User: What is the target, and where does the binder sit?

Reply: It is a DUF1440 domain-containing protein from a Planctomycetales bacterium. The site is a largely hydrophobic, mostly helical surface, met by the two helices of a 68-residue minibinder. All structures and binding outcomes here are computed, not measured.

User: The target sequence is: MRYRHGYFESMNVGKGMLAGLIAGAAGTYVMTKMQPHIKQWTEEMVGGCGSGGSGESELSGGGESSAPATEQVATAVAEPVVQRELSRAEREFGSNAVHYGFGTVMGGVYGVMAEVAPPITGLVGLPAGALLFAVADEAAVPAAGLSDPPSETPMKTHLHGLVSHLVYGATVEICRKILRPLI

The starting binder is: PPPPRPERILRFLRRMRRPIRRAKAAALRWIRRRRERGEGTGRTIKEDEAIVLILDQLLAFFDFLLNP

The two are predicted to dock like this:
């Protein structure tokens, strides 16, 4: 991977960032498309009915009305500017923009880190995905007031979030590994 | 009464930019001091670039959210 036609390809944080940004967008897409299957699978493992959160957001937590965290962020930044409630279509668009924006940026961060500290890419990016889940969904989202505290969140929601971010982390690392030598 | 939820979210997002800016400033000062001590290498230079680039990406994300 690091070597291409000779041992002259060196560390390049800019190329790492670019590969990571693209991989992050791809990872977000894969995670989003797999979420219904992950939700079904995690509900079967826990044996419970009904998830505690929305089915649309990876940053979903509990909280009022079950609105996804990405949708809550989108409405919070847009509604004061437009001075009206967003339509369902506008909320979905905004939620997706926040969702992919975050996933793309985190992929870029990961790509830079992979350049300077290659061992963090071990286990096909699963530890990075788990760490992102812990920092974002278990700490940052509750701290922003976008979800209930983790101690009050059902186990199935924690499991769903973790598996979803493991899918993201693996996809990001696979995509980065494929893309990095091509740039 | 507590502020409306959208206002709390916006306040949090704006407040997060500040510690990231401070972290970037602190990183730049630390890098400058290490360079003045003559401790830089080719690898250390790339690691310094990585730290700054990561912080810049985080700032860009918050700017994307707050200045659409």
């Amino acid at each position: 991977m690091r070597y291409r036609h000779g041992y002259f390809e060196s560390m390049n944080v800019g190329k790492g960032m670019l590969a990571g940004l693209i991989a992050g967008a791809a990872g977000t897409y894969v995670m989003t498309k797999m979420q219904p299957h992950i939700k079904q699978w995690t509900e079967e493992m826990v044996g419970g009915c009904g998830s505690g959160g929305s089915g649309e957001s990876e940053l979903s937590g509990g909280g009022e009305s079950s609105a996804p965290a990405t949708e809550q962020v989108a409405t919070a930044v847009a509604e004061p500017v437009v001075q009206r409630e967003l339509s369902r279509a506008e909320r979905e668009f905004g939620s997706n923009a926040v969702h992919y924006g975050f996933g793309t940026v985190m992929g870029g961060v990961y790509g830079v880190m992979a350049e300077v500290a290659p061992p963090i890419t071990g286990l096909v990016g699963l530890p990075a995905g788990a760490l992102l889940f812990a920092v974002a969904d278990e700490a940052a989202v509750p701290a922003a007031g976008l979800s209930d505290p983790p101690s009050e969140t059902p186990m199935k929601t924690h499991l769903h979030g973790l598996v979803s971010h493991l899918v993201y982390g693996a996809t990001v690392e696979i995509c980065r590994k494929i893309l990095r030598p091509l740039i | 009464p507590p502020p409306p939820r959208p206002e709390r979210i916006l306040r949090f997002l704006r407040r997060m930019r500040r510690p990231i800016r401070r972290a970037k400033a602190a990183a730049l000062r630390w890098i400058r001091r290490r360079r003045e001590r003559g401790e830089g290498t080719g690898r250390t230079i790339k690691e310094d670039e990585a730290i700054v680039l990561i912080l810049d990406q985080l700032l860009a994300f918050f700017d994307f959210l707050l200045n659409p």

Each round mutates the parent, the best design so far. What happens with alanine in place of Leu53 and valine in place of Ile54?

Reply: In the binder's second helix, Leu53 touches the target's Val13, Met17 and Val112, and Ile54 its Val109 and Val112. Predicted binding is much weaker, with no reliable pose. Shortening both side chains probably leaves a hydrophobic gap.

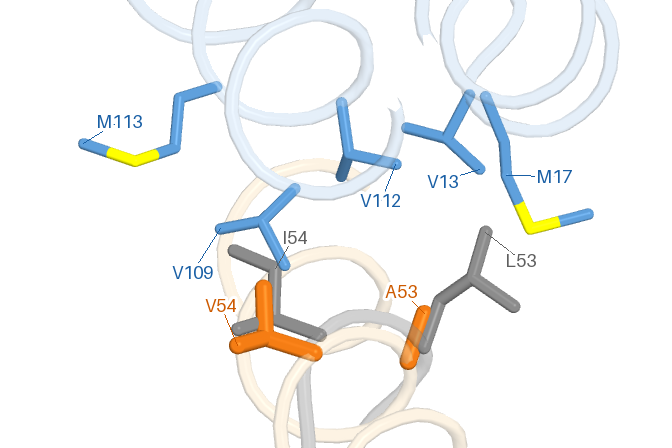
Binder Ala53 and Val54, overlaid on the parent's pose near target Val13, Met17, Val109 and Val112, with old side chains gray, new ones orange and target residues blue. Only one of the repeated predictions is pictured each time, with dashes for its possible hydrogen bonds; the discussion ignores those that don't recur across predictions.

User: And phenylalanine in place of Ala50, with leucine in place of Gln57?

Reply: Ala50 rests against the target's Val116. Gln57 touches its Met17, Gly108 and Val109, hydrogen bonding to the Val109 backbone. This variant is predicted to bind far more weakly and finds no dependable placement. The ring may crowd position 50, though either mutation could be responsible.

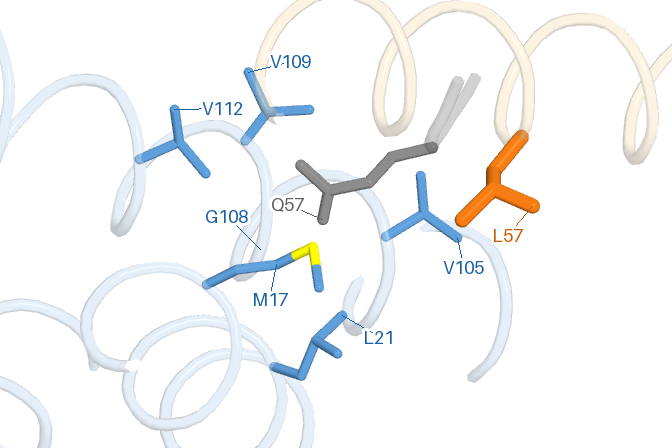
Leucine in place of Gln57, with target Met17, Gly108 and Val109.

User: What about glutamate in place of Phe12 and glutamine in place of Glu47?

Reply: Phe12, in the first helix, meets the target's Ala144, while Glu47 grazes its Val116. Predicted binding is about the same, so the parent stays. Both contacts persist, although binder Ile9 loses target Val73. An aromatic ring seems unnecessary at position 12.

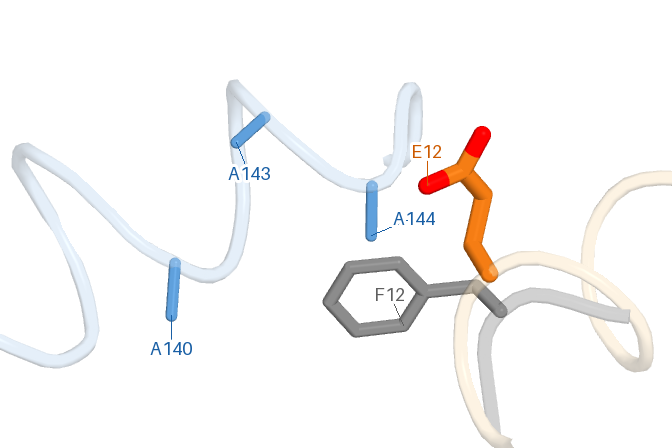
Glutamate in place of Phe12, with target Ala140, Ala143 and Ala144.

User: Histidine in place of Pro6 and lysine in place of Ile9?

Reply: Both touch the target's Ala76, and Ile9 also reaches its Gln72, Val73 and Leu146. Predicted binding is weaker. The pose changes, and neither new residue holds a contact. Polar side chains probably suit this mostly nonpolar patch poorly.

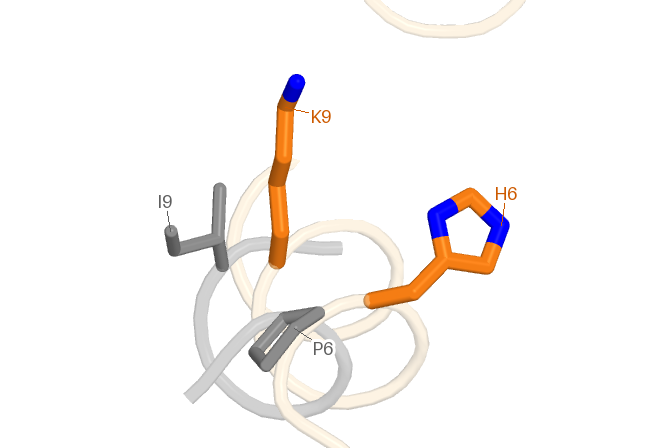
Histidine in place of Pro6 and lysine in place of Ile9, with the two binders overlaid.

User: Tyrosine in place of both Ala50 and Phe61?

Reply: Ala50 adjoins the target's Val116, and Phe61 lies over its Gly101, Phe102 and Val105. The pair is predicted to bind much more weakly, without a trustworthy pose. Bulk at 50 or a buried hydroxyl at 61 could explain it.

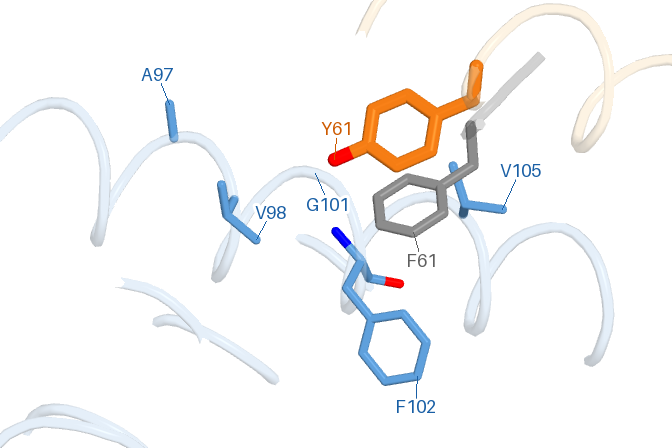
Tyrosine in place of Phe61, overlaid on the parent's pose near target Gly101, Phe102 and Val105.

User: Asparagine in place of Leu10 and glutamine in place of Arg43?

Reply: Leu10 contacts the target's Ala76 and Val77, and Arg43 brushes its Met11. Predicted binding hardly changes, and the parent is kept. The binder sits differently, with neither new residue in steady contact, so the contacts don't explain the tie.

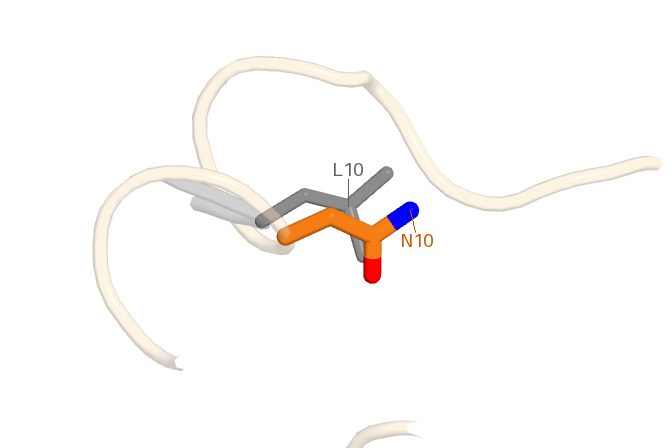
Asparagine in place of Leu10, with the two binders overlaid.

User: How about asparagine in place of Gln57 and leucine in place of Phe64?

Reply: Gln57 lies against the target's Met17, Gly108 and Val109, and Phe64 covers its Ala97. Predicted binding is far weaker, and no clear pose emerges. Both replacements are smaller and may fall short of the surface.

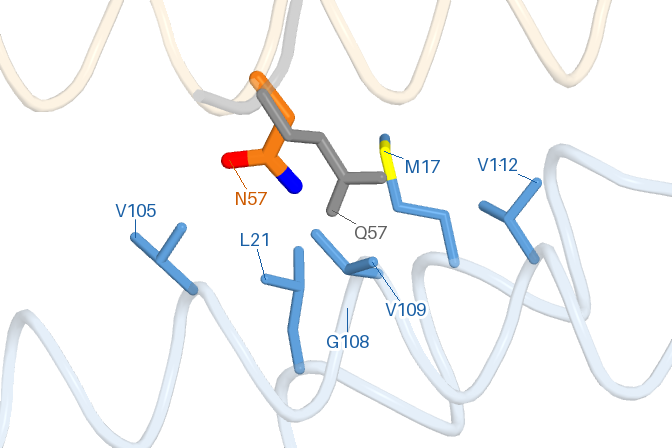
Asparagine in place of Gln57, with target Met17, Gly108 and Val109.

User: Lysine in place of Arg5 and leucine in place of Gln57?

Reply: Arg5 hydrogen bonds to the target's Gln72 and Gly145 backbone, and Gln57 to its Val109 backbone. This design is predicted to bind more tightly and becomes the parent. Lys5 keeps both bonds. Leu57 gives up the hydrogen bond but still touches target Met17, Gly108 and Val109, whose nonpolar surface plausibly prefers leucine. Neither mutation is isolated, but Phe50 now looks the likelier problem in round two.

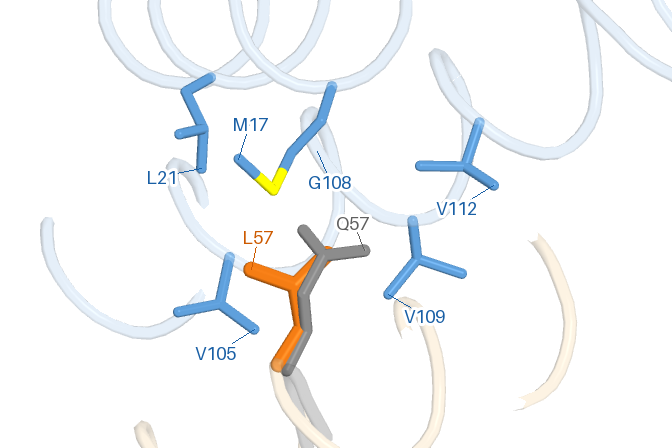
Leucine in place of Gln57, with target Met17, Gly108 and Val109.

User: Glutamine in place of Leu10 and isoleucine in place of Phe61?

Reply: Leu10 meets the target's Ala76 and Val77, and Phe61 its Gly101, Phe102 and Val105. Predicted binding is much weaker, leaving the pose uncertain. Glycine has no side chain, so it may leave a flat space that a ring fills better than branched isoleucine.

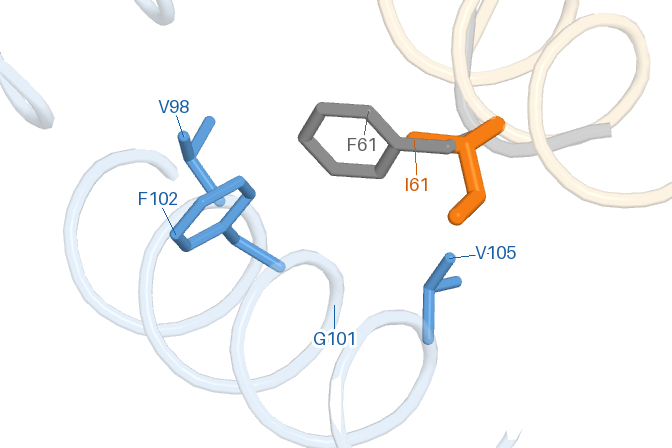
Isoleucine in place of Phe61, overlaid on the parent's pose near target Gly101, Phe102 and Val105.

User: What of serine in place of Pro4 and glutamate in place of Arg17?

Reply: Neither Pro4, in the binder's opening loop, nor Arg17, in its first helix, steadily touches the target. Predicted binding is stronger, and both mutations carry forward. The new residues make no steady contact either, though binder Phe12 gains target Ala143. The contacts offer little explanation, and the effect may be indirect.

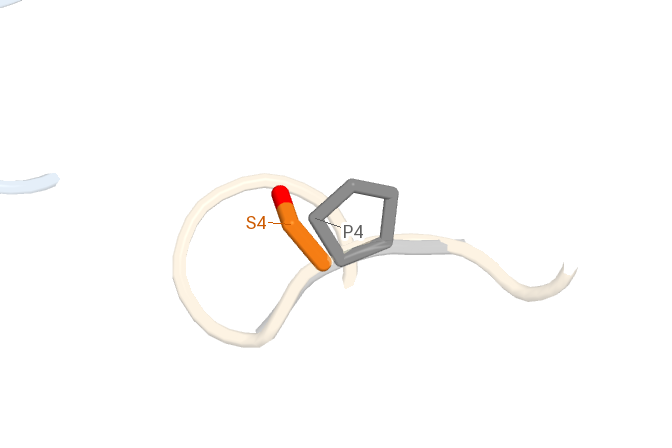
Serine in place of Pro4, with no target residue close enough to draw.

User: Arginine in place of Lys5 and methionine in place of Ile54?

Reply: Lys5 bonds to the target's Gln72 and Gly145, while Ile54 sits on its Val109 and Val112. The variant is predicted to bind more weakly. Arg5 keeps both bonds, and Met54 retains both valines while adding target Met113. Flexible methionine may fit less snugly, or lysine may be preferable at 5.

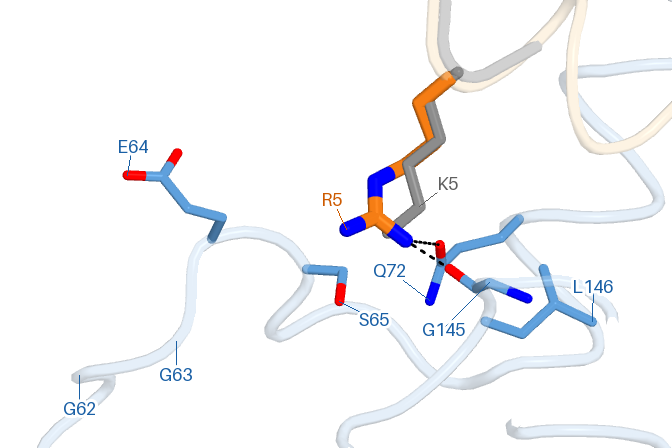
Arginine in place of Lys5, with target Gln72 and Gly145.

User: Isoleucine in place of Glu49 and glutamine in place of Leu65?

Reply: Glu49 skims the target's Val13, and Leu65 nestles against its Val73 and Val98. Predicted binding is far weaker, with no settled pose. Placing a polar amide between two valines is the likelier cost.

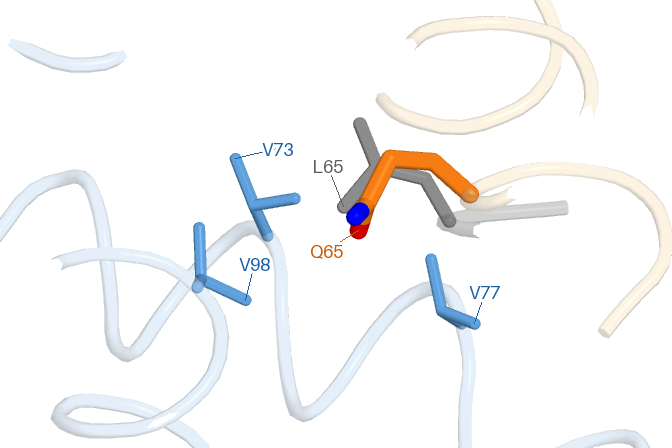
Glutamine in place of Leu65, with target Val73, Val77 and Val98.

User: Phenylalanine in place of Leu10 and methionine in place of Phe61?

Reply: Leu10 leans on the target's Ala76 and Val77, and Phe61 spans its Gly101, Phe102 and Val105. This pair is predicted to bind much more weakly and cannot be placed reliably. Losing the ring at 61 is again suspect, although Phe10 could contribute.

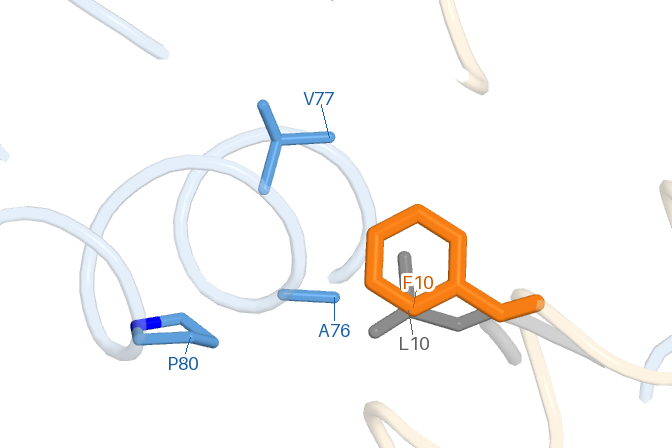
Phenylalanine in place of Leu10, with target Ala76, Val77 and Pro80.

User: Arginine in place of Leu10 and glutamine in place of Leu57?

Reply: Leu10 touches the target's Ala76 and Val77, and Leu57 its Met17, Gly108 and Val109. Predicted binding is much weaker, and the pose is unresolved. Restoring a polar group at 57 may be costly, but the starting design holds a pose with glutamine there, so the combination may matter.

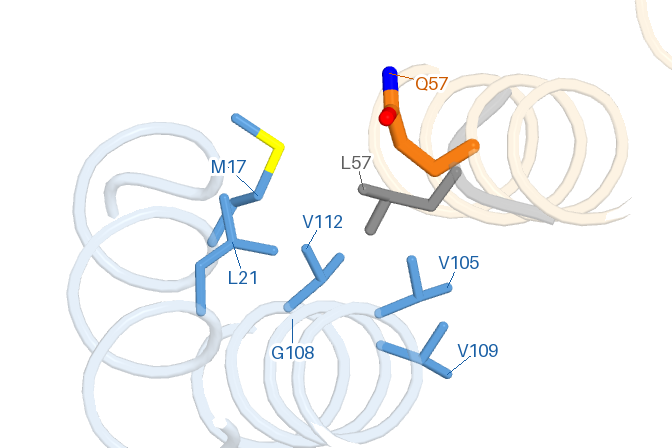
Glutamine in place of Leu57, overlaid on the parent's pose near target Met17, Gly108 and Val109.

User: Leucine in place of Lys5 and methionine in place of Phe61?

Reply: Lys5 hydrogen bonds to the target's Gln72 and Gly145, and Phe61 covers its Gly101, Phe102 and Val105. Predicted binding is far weaker, with no credible pose. Leucine's side chain cannot make those bonds, and Met61 recurs from round thirteen, so both may hurt.

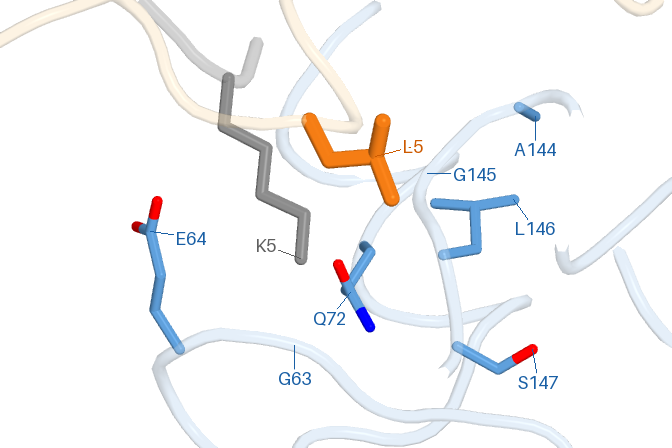
Leucine in place of Lys5, overlaid on the parent's pose near target Gln72 and Gly145.

User: Valine in place of both Glu49 and Ile54?

Reply: Glu49 only grazes the target's Val13, while Ile54 contacts its Val109 and Val112. The design is predicted to bind more weakly. Val54 keeps both partners, and binder Val49 and Ala50 now rest on target Val13. Shorter Val54 may fill its space less well, and valine favors helices poorly.

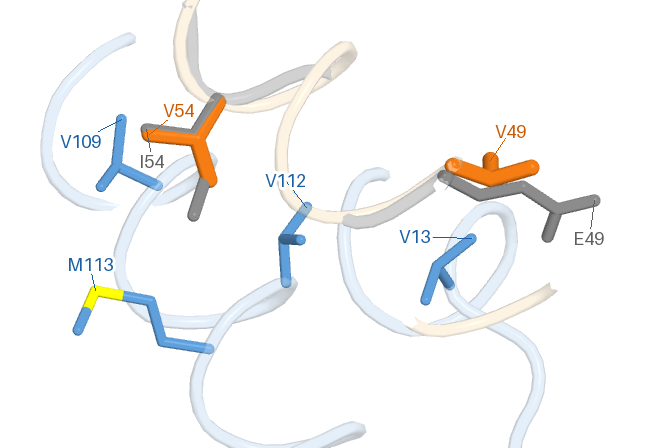
Valine in place of Glu49 and Ile54, with target Val13, Val109 and Val112.

User: Leucine in place of Ala50 and isoleucine in place of Leu66?

Reply: Ala50 sits against the target's Val116, and Leu66 brushes its Val77. Predicted binding is much weaker, without a dependable pose. Leucine fares like phenylalanine and tyrosine at 50, suggesting little room there.

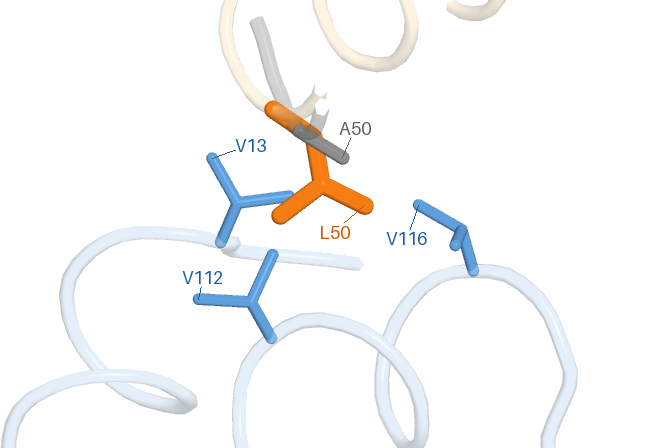
Leucine in place of Ala50, overlaid on the parent's pose near target Val13, Val112 and Val116.

User: Arginine in place of Leu10 and alanine in place of Lys46?

Reply: Leu10 meets the target's Ala76 and Val77, and Lys46 its Met11. This variant is predicted to bind more tightly and becomes the parent. Arg10 hydrogen bonds to the target's Ala76 backbone and lies along Ala76 and Pro80, while Ala46 keeps target Met11. Arginine's nonpolar stem and charged tip may suit this spot, though Ala46 could share the credit. Round fourteen now points more toward Gln57.

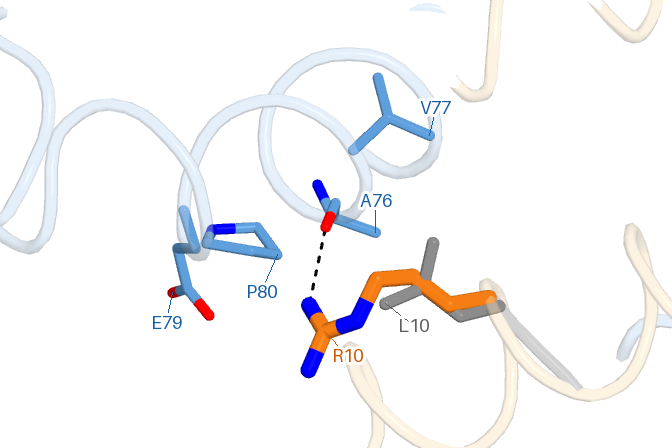
Arginine in place of Leu10, with target Ala76, Val77, Glu79 and Pro80.

User: Which design is best overall?

Reply: That one, carrying Ser4, Lys5, Arg10, Glu17, Ala46 and Leu57. It is predicted to bind far more tightly than the start, with a confidently modelled interface where binder Arg43 also hydrogen bonds to the target's Val116 backbone.

Its sequence is: PPPSKPERIRRFLRRMERPIRRAKAAALRWIRRRRERGEGTGRTIAEDEAIVLILDLLLAFFDFLLNP

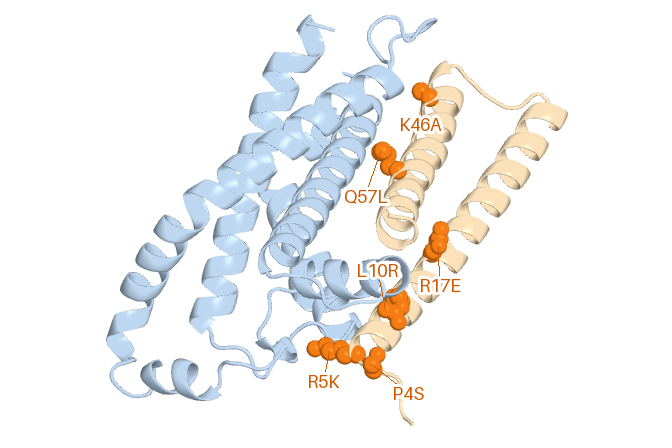
The final complex, with the target pale blue, the binder pale orange and side chains that differ from the start as orange spheres.

User: What does this target want from a binder?

Reply: The predictions favor a hydrophobic face on the binder's second helix: Leu53, Ile54 and Leu57 over the target's Met17, Val109 and Val112, Phe61 over its Gly101, Phe102 and Val105, Phe64 on its Ala97, and Leu65 against its Val73 and Val98. On the first helix, they favor nonpolar Pro6 and Ile9 near the target's Ala76, flanked by the hydrogen bond donors Lys5 and Arg10. Position 12 appears more tolerant.

Every mutation comes paired, so these preferences are inferences. The predictions argue against enlarging Ala50, replacing Phe61, shrinking 53, 54 or 64, and putting polar side chains at 9, 57 or 65.